The target is the flagellar protein FliT from Planctomycetota.

Target sequence: MQNNTTEVLTDEDARQMTAYLEDLMSRQIQKLQQYDLDAAMRIAEESQSLSEKITQASILSRPGFEEQRDRIQGLYKELCLTIASQRHEVSDKLGQIRTGLRTLGTYAGK

Starting nanobody, numbered sequentially along the chain: QVQLVESGGGLVQVGGSLRLSCVVSGSFSSNDIMGWYRQAPGKRREMVADILSDDYIYYAGSVKGRFTISRDNAKKTSYLQMNNVKPEDTGVYYCRLLNVGTYWGQGTQVTVSS

Folding the sequences together gives this model.
Amino acid sequence: MQNNTTEVLTDEDARQMTAYLEDLMSRQIQKLQQYDLDAAMRIAEESQSLSEKITQASILSRPGFEEQRDRIQGLYKELCLTIASQRHEVSDKLGQIRTGLRTLGTYAGK
Amino acid sequence: QVQLVESGGGLVQVGGSLRLSCVVSGSFSSNDIMGWYRQAPGKRREMVADILSDDYIYYAGSVKGRFTISRDNAKKTSYLQMNNVKPEDTGVYYCRLLNVGTYWGQGTQVTVSS
């Protein structure tokens, strides 16, 4: 128990912070997959804040945190792939809408 | 130069309610994680709740649905509303601020009497 006002982050604290980041990143991916971009952006703000703390405290380079680092790196890759996939799908759908409306443009042009 | 001061502990009857407060003095950011932990006699200190923001809150399974953590960043304060308390909730409750370091309050006793 501390009568001191300052303590170094324990490994238990560090594991808790990485677990929270993993949870936020998983929720972010889920919201992107649902095309709920407002929710995804709100989660992204929180996960960025937590990631900055984890980086500043050098948590992912601690001995014994190799699994947490690998999982977080995997989640980051999944996030990037989800974003890329959604951009392609939206582009394809916009192209289909434009093609489907081409007849209407012909009438308006005449 | 961060200090945390808890208040609101005391004696409460089983099924009753109690509200704990923790005020932070010194350096504080809305990005800091605020939390409440507890330690029962002969047991290890355990997490009760952590609040990252109003939308991102984590509870221990034993208190979920009964306790509510909240924060007021303008007042640098976190609150733990304890409802429907049980004998197993007895212990010393500690406020925690978590950023690149860990800061603890001195604790406040909560005793649940049957």

All structures and binding effects here are computed rather than measured, and may be mistaken.

Q: After the nanobody substitutions Y to M at position 56, Y to F at 58 and G to R at 101, does predicted binding go down?

A: Yes, it goes down, so the starting design remains the template. In CDR2, M56 still packs against target L24 and I43 but leaves E46. F58, lacking a hydroxyl, loses the hydrogen bond to target D23. These losses may outweigh R101's new contact with target T6.

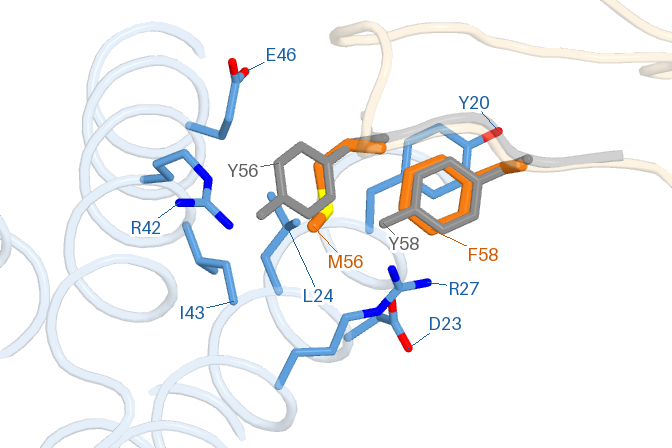
Y to M at 56 and Y to F at 58 near target Y20, D23, I43 and E46, with old side chains gray, new ones orange and target residues blue. Each close-up shows one of several predicted models, with close polar atoms joined by dashes; the description keeps to bonds found in a majority of the models.

Q: Do V to L at position 100, G to T at 101 and Y to M at 103 sacrifice binding strength?

A: No, predicted strength improves, and this mutant becomes the template. In CDR3, the longer L100 reaches target K53 as well as Q56, while T101 and M103 rest against target T6. Framework L4 and W104 gain backbone hydrogen bonds to target N4 and T5, although the first mutant gained those too.

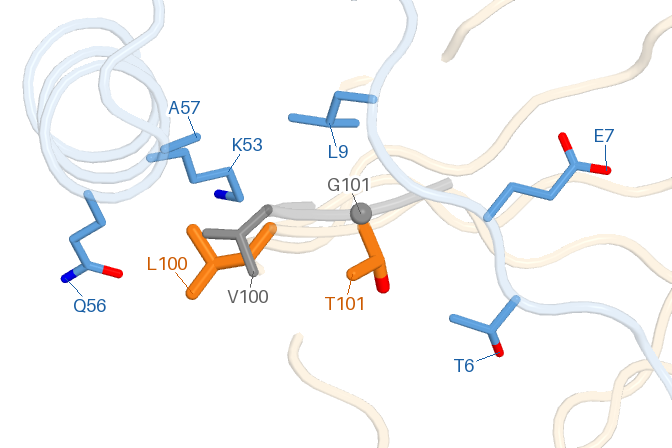
V to L at 100 and G to T at 101 near target T6, K53 and Q56.

Q: Do N to Y at position 31, S to T at 53 and D to I at 55 improve complementarity with the target?

A: No, predicted binding worsens. In CDR1, Y31 trades a backbone hydrogen bond to target K53 for contacts with E45, E46 and S49. T53 meets target E46, and I55 finds no steady partner. The contacts do not explain the decline.

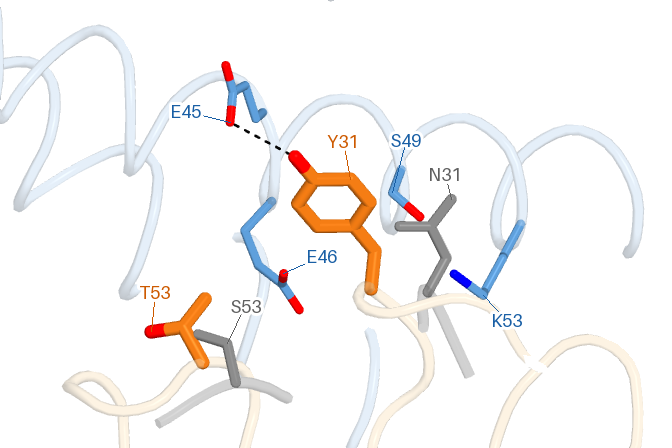
N to Y at 31 and S to T at 53 near target E45, E46 and S49.

Q: With R to Y at position 96, T to S at 101 and T to I at 102, does predicted binding fall?

A: Yes, steeply, and no reliable complex emerges. In the template, R96 forms a salt bridge with target D13, and T102 hydrogen-bonds to D13 and the E7 backbone. Removing both the charge and the hydroxyl plausibly leaves that acid unpartnered.

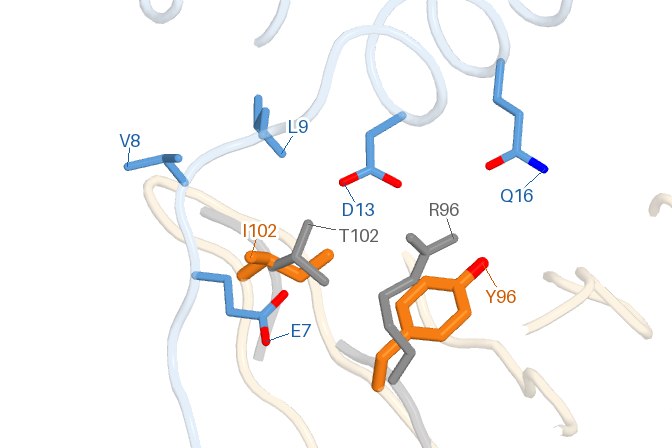
T to I at 102 and R to Y at 96, overlaid on the template's pose near target E7, D13 and Q16.

Q: Do N to H at position 31, T to G at 101 and T to P at 102 cost binding strength?

A: Yes, the predicted cost is large, and the binder's placement becomes uncertain. Proline has neither a backbone NH nor a hydroxyl, so it may disrupt T102's bonds to target E7 and D13. Glycine also removes the side chain that met target T6.

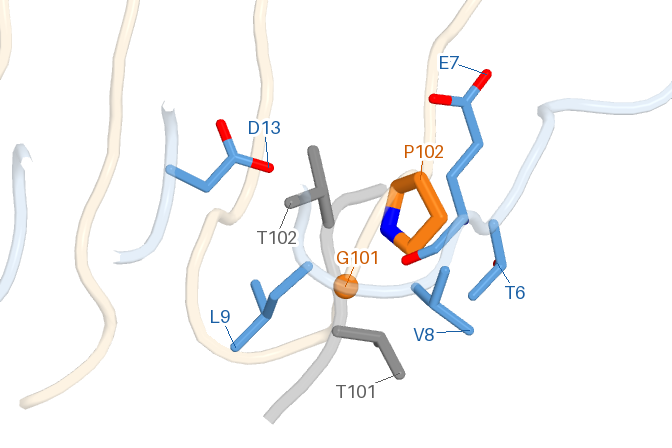
T to P at 102 and T to G at 101, overlaid on the template's pose near target T6, E7 and D13.

Q: Do I to S at position 33, S to G at 53 and Y to K at 58 make a better fit?

A: No, modelled binding worsens. Positions 33 and 53 only grazed the target, but Y58 lay against target Y20 and hydrogen-bonded to D23. K58 holds neither, and binder D50 also loses Y20, suggesting that this patch favors a ring over a flexible charge.

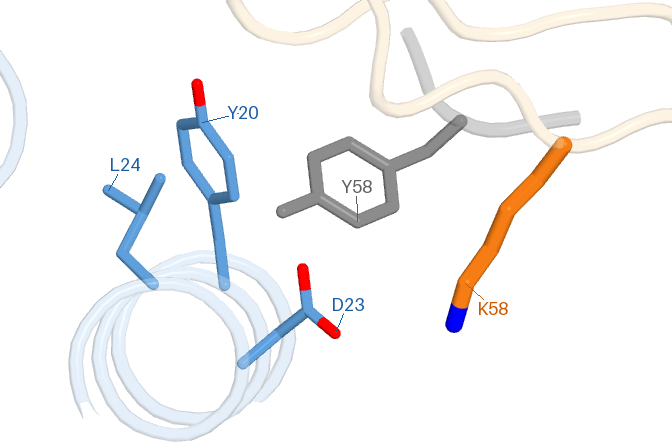
Y to K at 58 near target Y20 and D23.

Q: After F to I at position 28, D to I at 55 and Y to S at 56, does predicted binding decline?

A: No, it rises instead, and this mutant is the new template. Position 28 stays out of contact. S56 gives up tyrosine's packing on target L24 and I43 but hydrogen-bonds to E46, as binder S53 now does. I55 lies against target R42 and E46, its backbone bonding to R27. It made no steady contact earlier alongside Y56, so the smaller neighbor may let the loop settle.

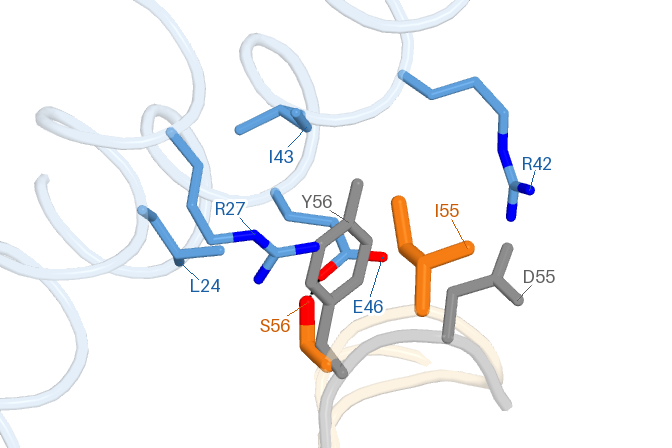
Y to S at 56 and D to I at 55 near target R27, R42 and E46.

Q: Do N to D at position 31, D to P at 50 and M to L at 103 sacrifice strength?

A: Yes, predicted strength drops sharply, with no dependable binding arrangement. N31 had contacted target S49 and K53, and M103 had touched T6. Proline cannot reproduce D50's hydrogen bond to target Y20 and may distort the strand, though the cause is not isolated.

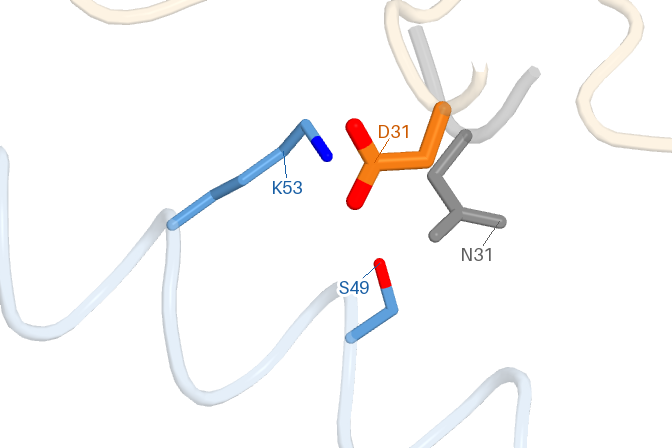
N to D at 31, overlaid on the template's pose near target S49 and K53.

Q: Do D to F at position 54 and Y to H at 58 improve complementarity?

A: No, computed binding is far worse. F54 gives up aspartate's salt bridge with target R42 and gains no steady contact. H58 keeps a ring against target Y20 but no longer engages D23. Either loss could matter.

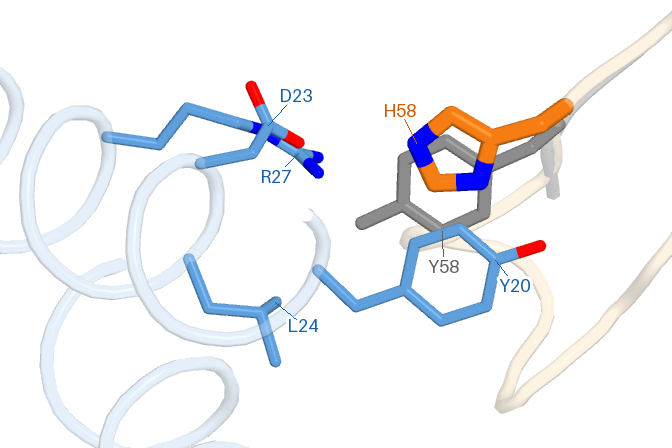
Y to H at 58 near target Y20 and D23.

Q: With L to F at position 98, N to D at 99 and T to H at 101, does predicted binding go down?

A: Yes, a long way. F98 adds target L9 to its contacts, H101 adds E7, and D99 remains peripheral. Elsewhere, binder N31 loses its bond to target K53 and binder L52 leaves Y20. The larger rings may shift the binder, but the contacts hardly explain so large a drop.

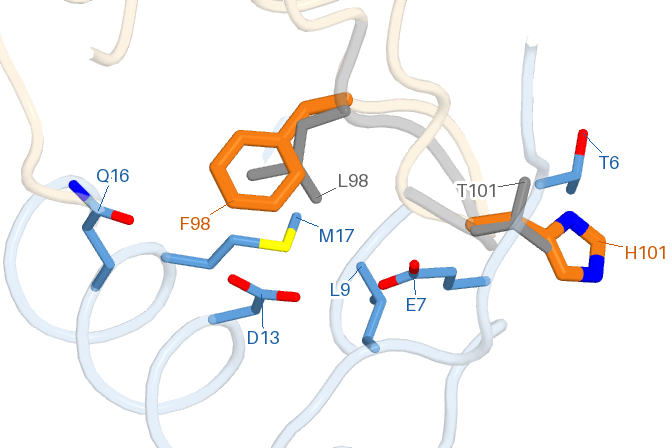
L to F at 98 and T to H at 101 near target E7, L9 and M17.

Q: Do N to Y at position 31 and L to I at 52 give up binding strength?

A: No, predicted strength improves, and both enter the template. Y31 spreads across target E45, E46 and S49 and hydrogen-bonds to E45, while binder D32 gains a salt bridge with target K53. I52 moves from target Y20 to E46, and binder I33 meets Y20. Y31 made the same contacts in an earlier, poorer mutant, so its value seems to depend on the accompanying residues.

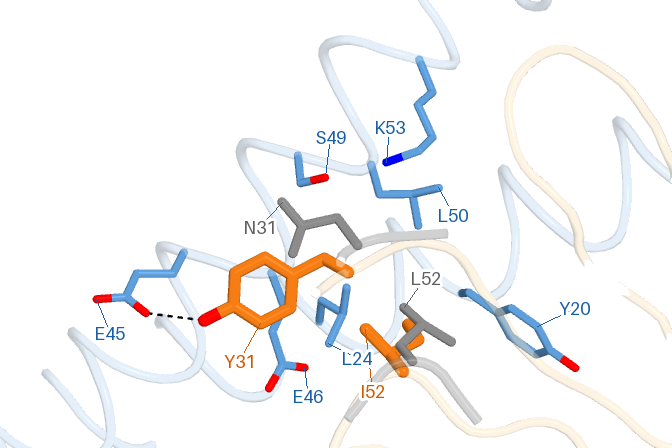
N to Y at 31 and L to I at 52 near target Y20, E45, E46 and S49.

Q: Do Y to I at position 31, S to Y at 56 and T to S at 101 improve the fit?

A: No, predicted binding worsens greatly. I31 loses target E45 and E46, and S101 merely brushes T6. Y56 packs broadly, regaining target L24 and I43, but the hydrogen bonds from positions 55 and 56 to target R27 disappear. Bulk here may displace the loop.

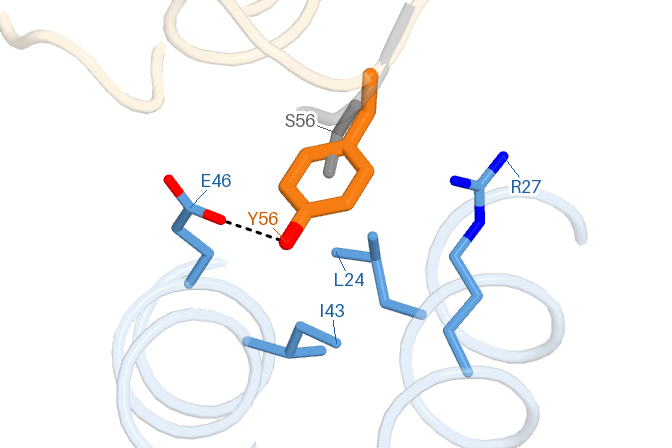
S to Y at 56 near target L24, R27, I43 and E46.

Q: After Y to H at position 31, S to T at 53 and Y to D at 58, does predicted binding weaken?

A: Yes, considerably. The shorter H31 misses target E45, while T53 keeps the hydrogen bond to E46. D58 bonds to target Y20 but abandons D23, whose like charge probably repels it.

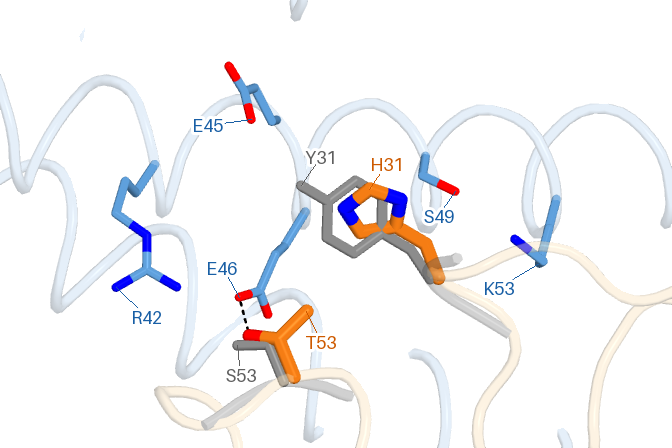
Y to H at 31 and S to T at 53 near target E45, E46 and S49.

Q: Do S to F at position 53, I to L at 55 and L to N at 100 sacrifice strength?

A: Yes, the predicted loss is large. F53 touches target E46 but has no hydroxyl to bond with it. L55 keeps target R42 while losing R27 and E46. The polar N100 no longer rests on target K53 and Q56.

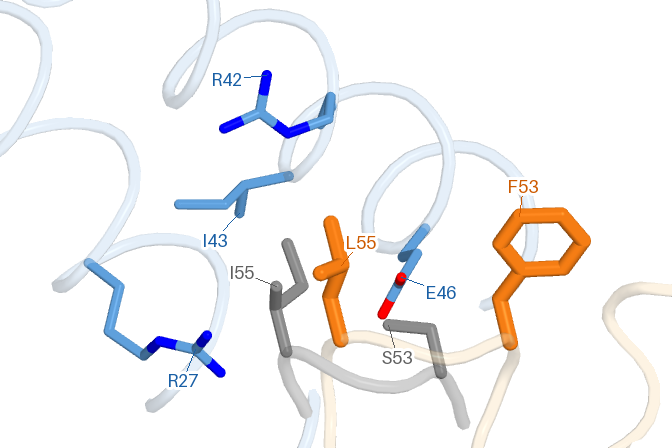
I to L at 55 and S to F at 53 near target R27, R42 and E46.

Q: Do Y to R at position 31 and D to S at 50 improve complementarity?

A: No, modelled binding worsens. R31 forms a salt bridge with target E46 but leaves E45, and binder D32 loses its bridge to target K53. S50 keeps target Y20 but drops Q16. The new charge pair apparently does not repay these losses.

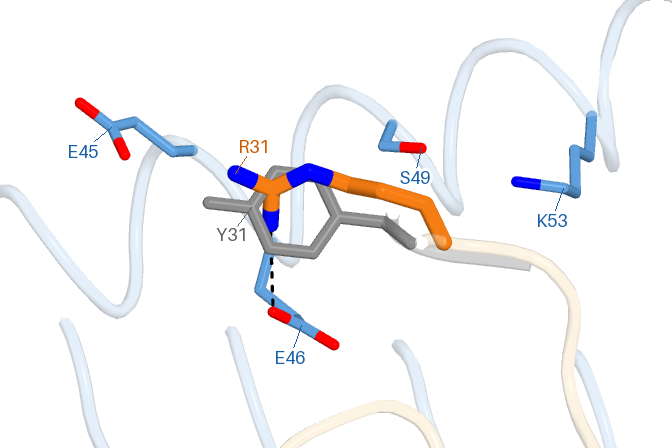
Y to R at 31 near target E45, E46 and K53.

Q: With S to F at position 53, I to Q at 55 and T to R at 101, does predicted binding drop?

A: Yes, markedly. R101 still meets target T6, so the trouble probably lies in CDR2. F53 loses serine's hydrogen bond to target E46, while Q55 only skims R42 and E46 and loses the backbone bond to R27.

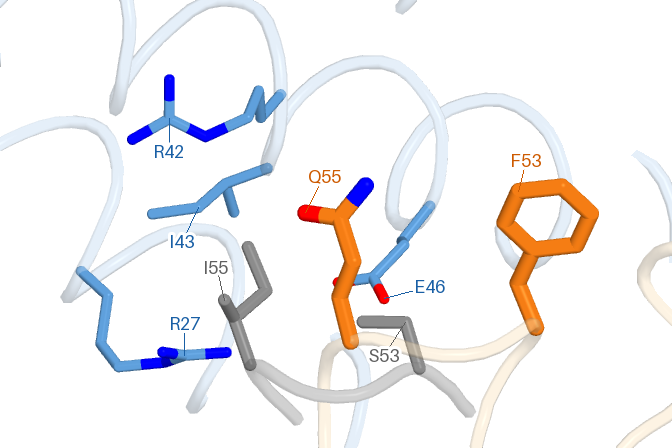
I to Q at 55 and S to F at 53 near target R27, R42 and E46.

Q: Do S to F at position 29 and I to T at 55 cost strength?

A: Yes, predicted strength falls heavily. Position 29 has no steady target contact before or after, which points toward position 55 without proving it. Threonine is branched like isoleucine but smaller and polar, and it loses the packing on target R42 and E46 and the bond to R27.

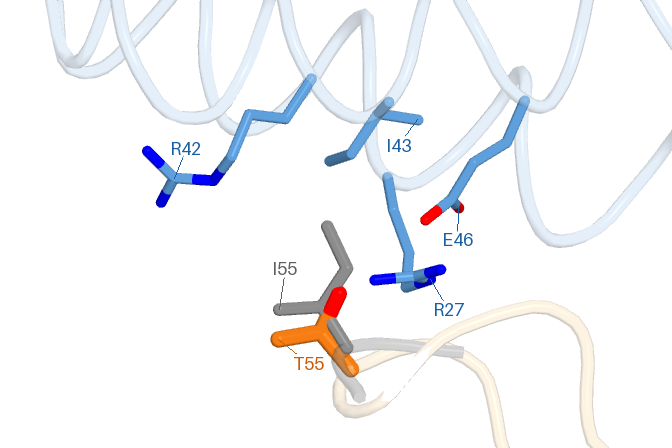
I to T at 55 near target R27, R42 and E46.

Q: Do Y to R at position 58 and T to H at 102 make a better interface?

A: No, predicted binding is much worse, and no trustworthy complex forms. This mutant replaces both the ring that engaged target Y20 and D23 and the threonine bonded to E7 and D13. Every mutant altering either position fares worse, though always alongside other substitutions.

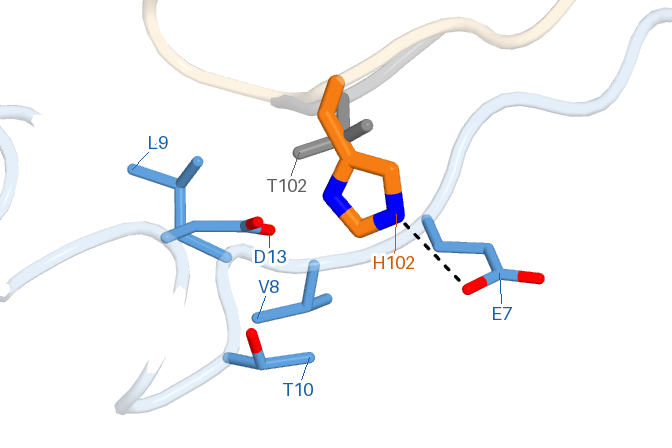
T to H at 102 near target E7 and D13.

The best design is the template carrying I28, Y31, I52, I55, S56, L100, T101 and M103, with a confidently modelled interface and far better predicted binding than the start.

Final sequence: QVQLVESGGGLVQVGGSLRLSCVVSGSISSYDIMGWYRQAPGKRREMVADIISDISIYYAGSVKGRFTISRDNAKKTSYLQMNNVKPEDTGVYYCRLLNLTTMWGQGTQVTVSS

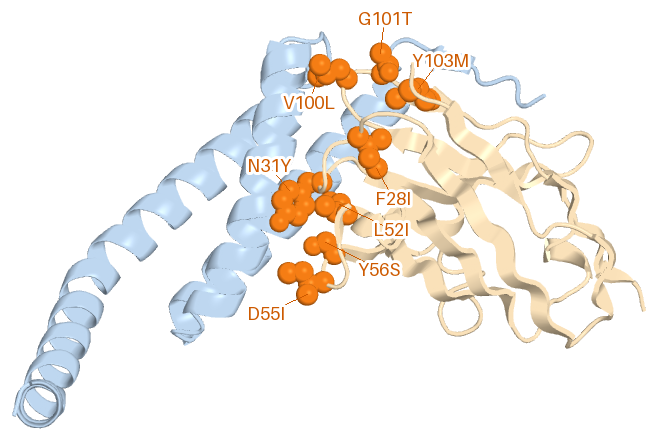
The final complex, with the target pale blue, the binder pale orange and side chains that differ from the start as orange spheres.

The predictions favor a binder that pairs with the target's N-terminal strand and also grips its helices. In CDR3, that means threonine at 102 for target E7 and D13, a positive arginine at 96 for D13, and leucine at 100 against K53 and Q56. Around target Y20, they favor tyrosine at 58, whose hydroxyl reaches D23, and aspartate at 50.

The charged patch of target R27, R42 and E46 appears to suit small hydroxyl side chains at 53 and 56, an acid at 54 and isoleucine at 55. Tyrosine at 31, introduced with isoleucine at 52, covers target E45 to S49, while binder D32 pairs with K53.

The predictions argue against proline at 50 or 102, bulky rings at 53 or 56 once I55 is seated, and replacing I55, Y58 or T102. Because substitutions were always made together, these preferences are inferences rather than isolated effects.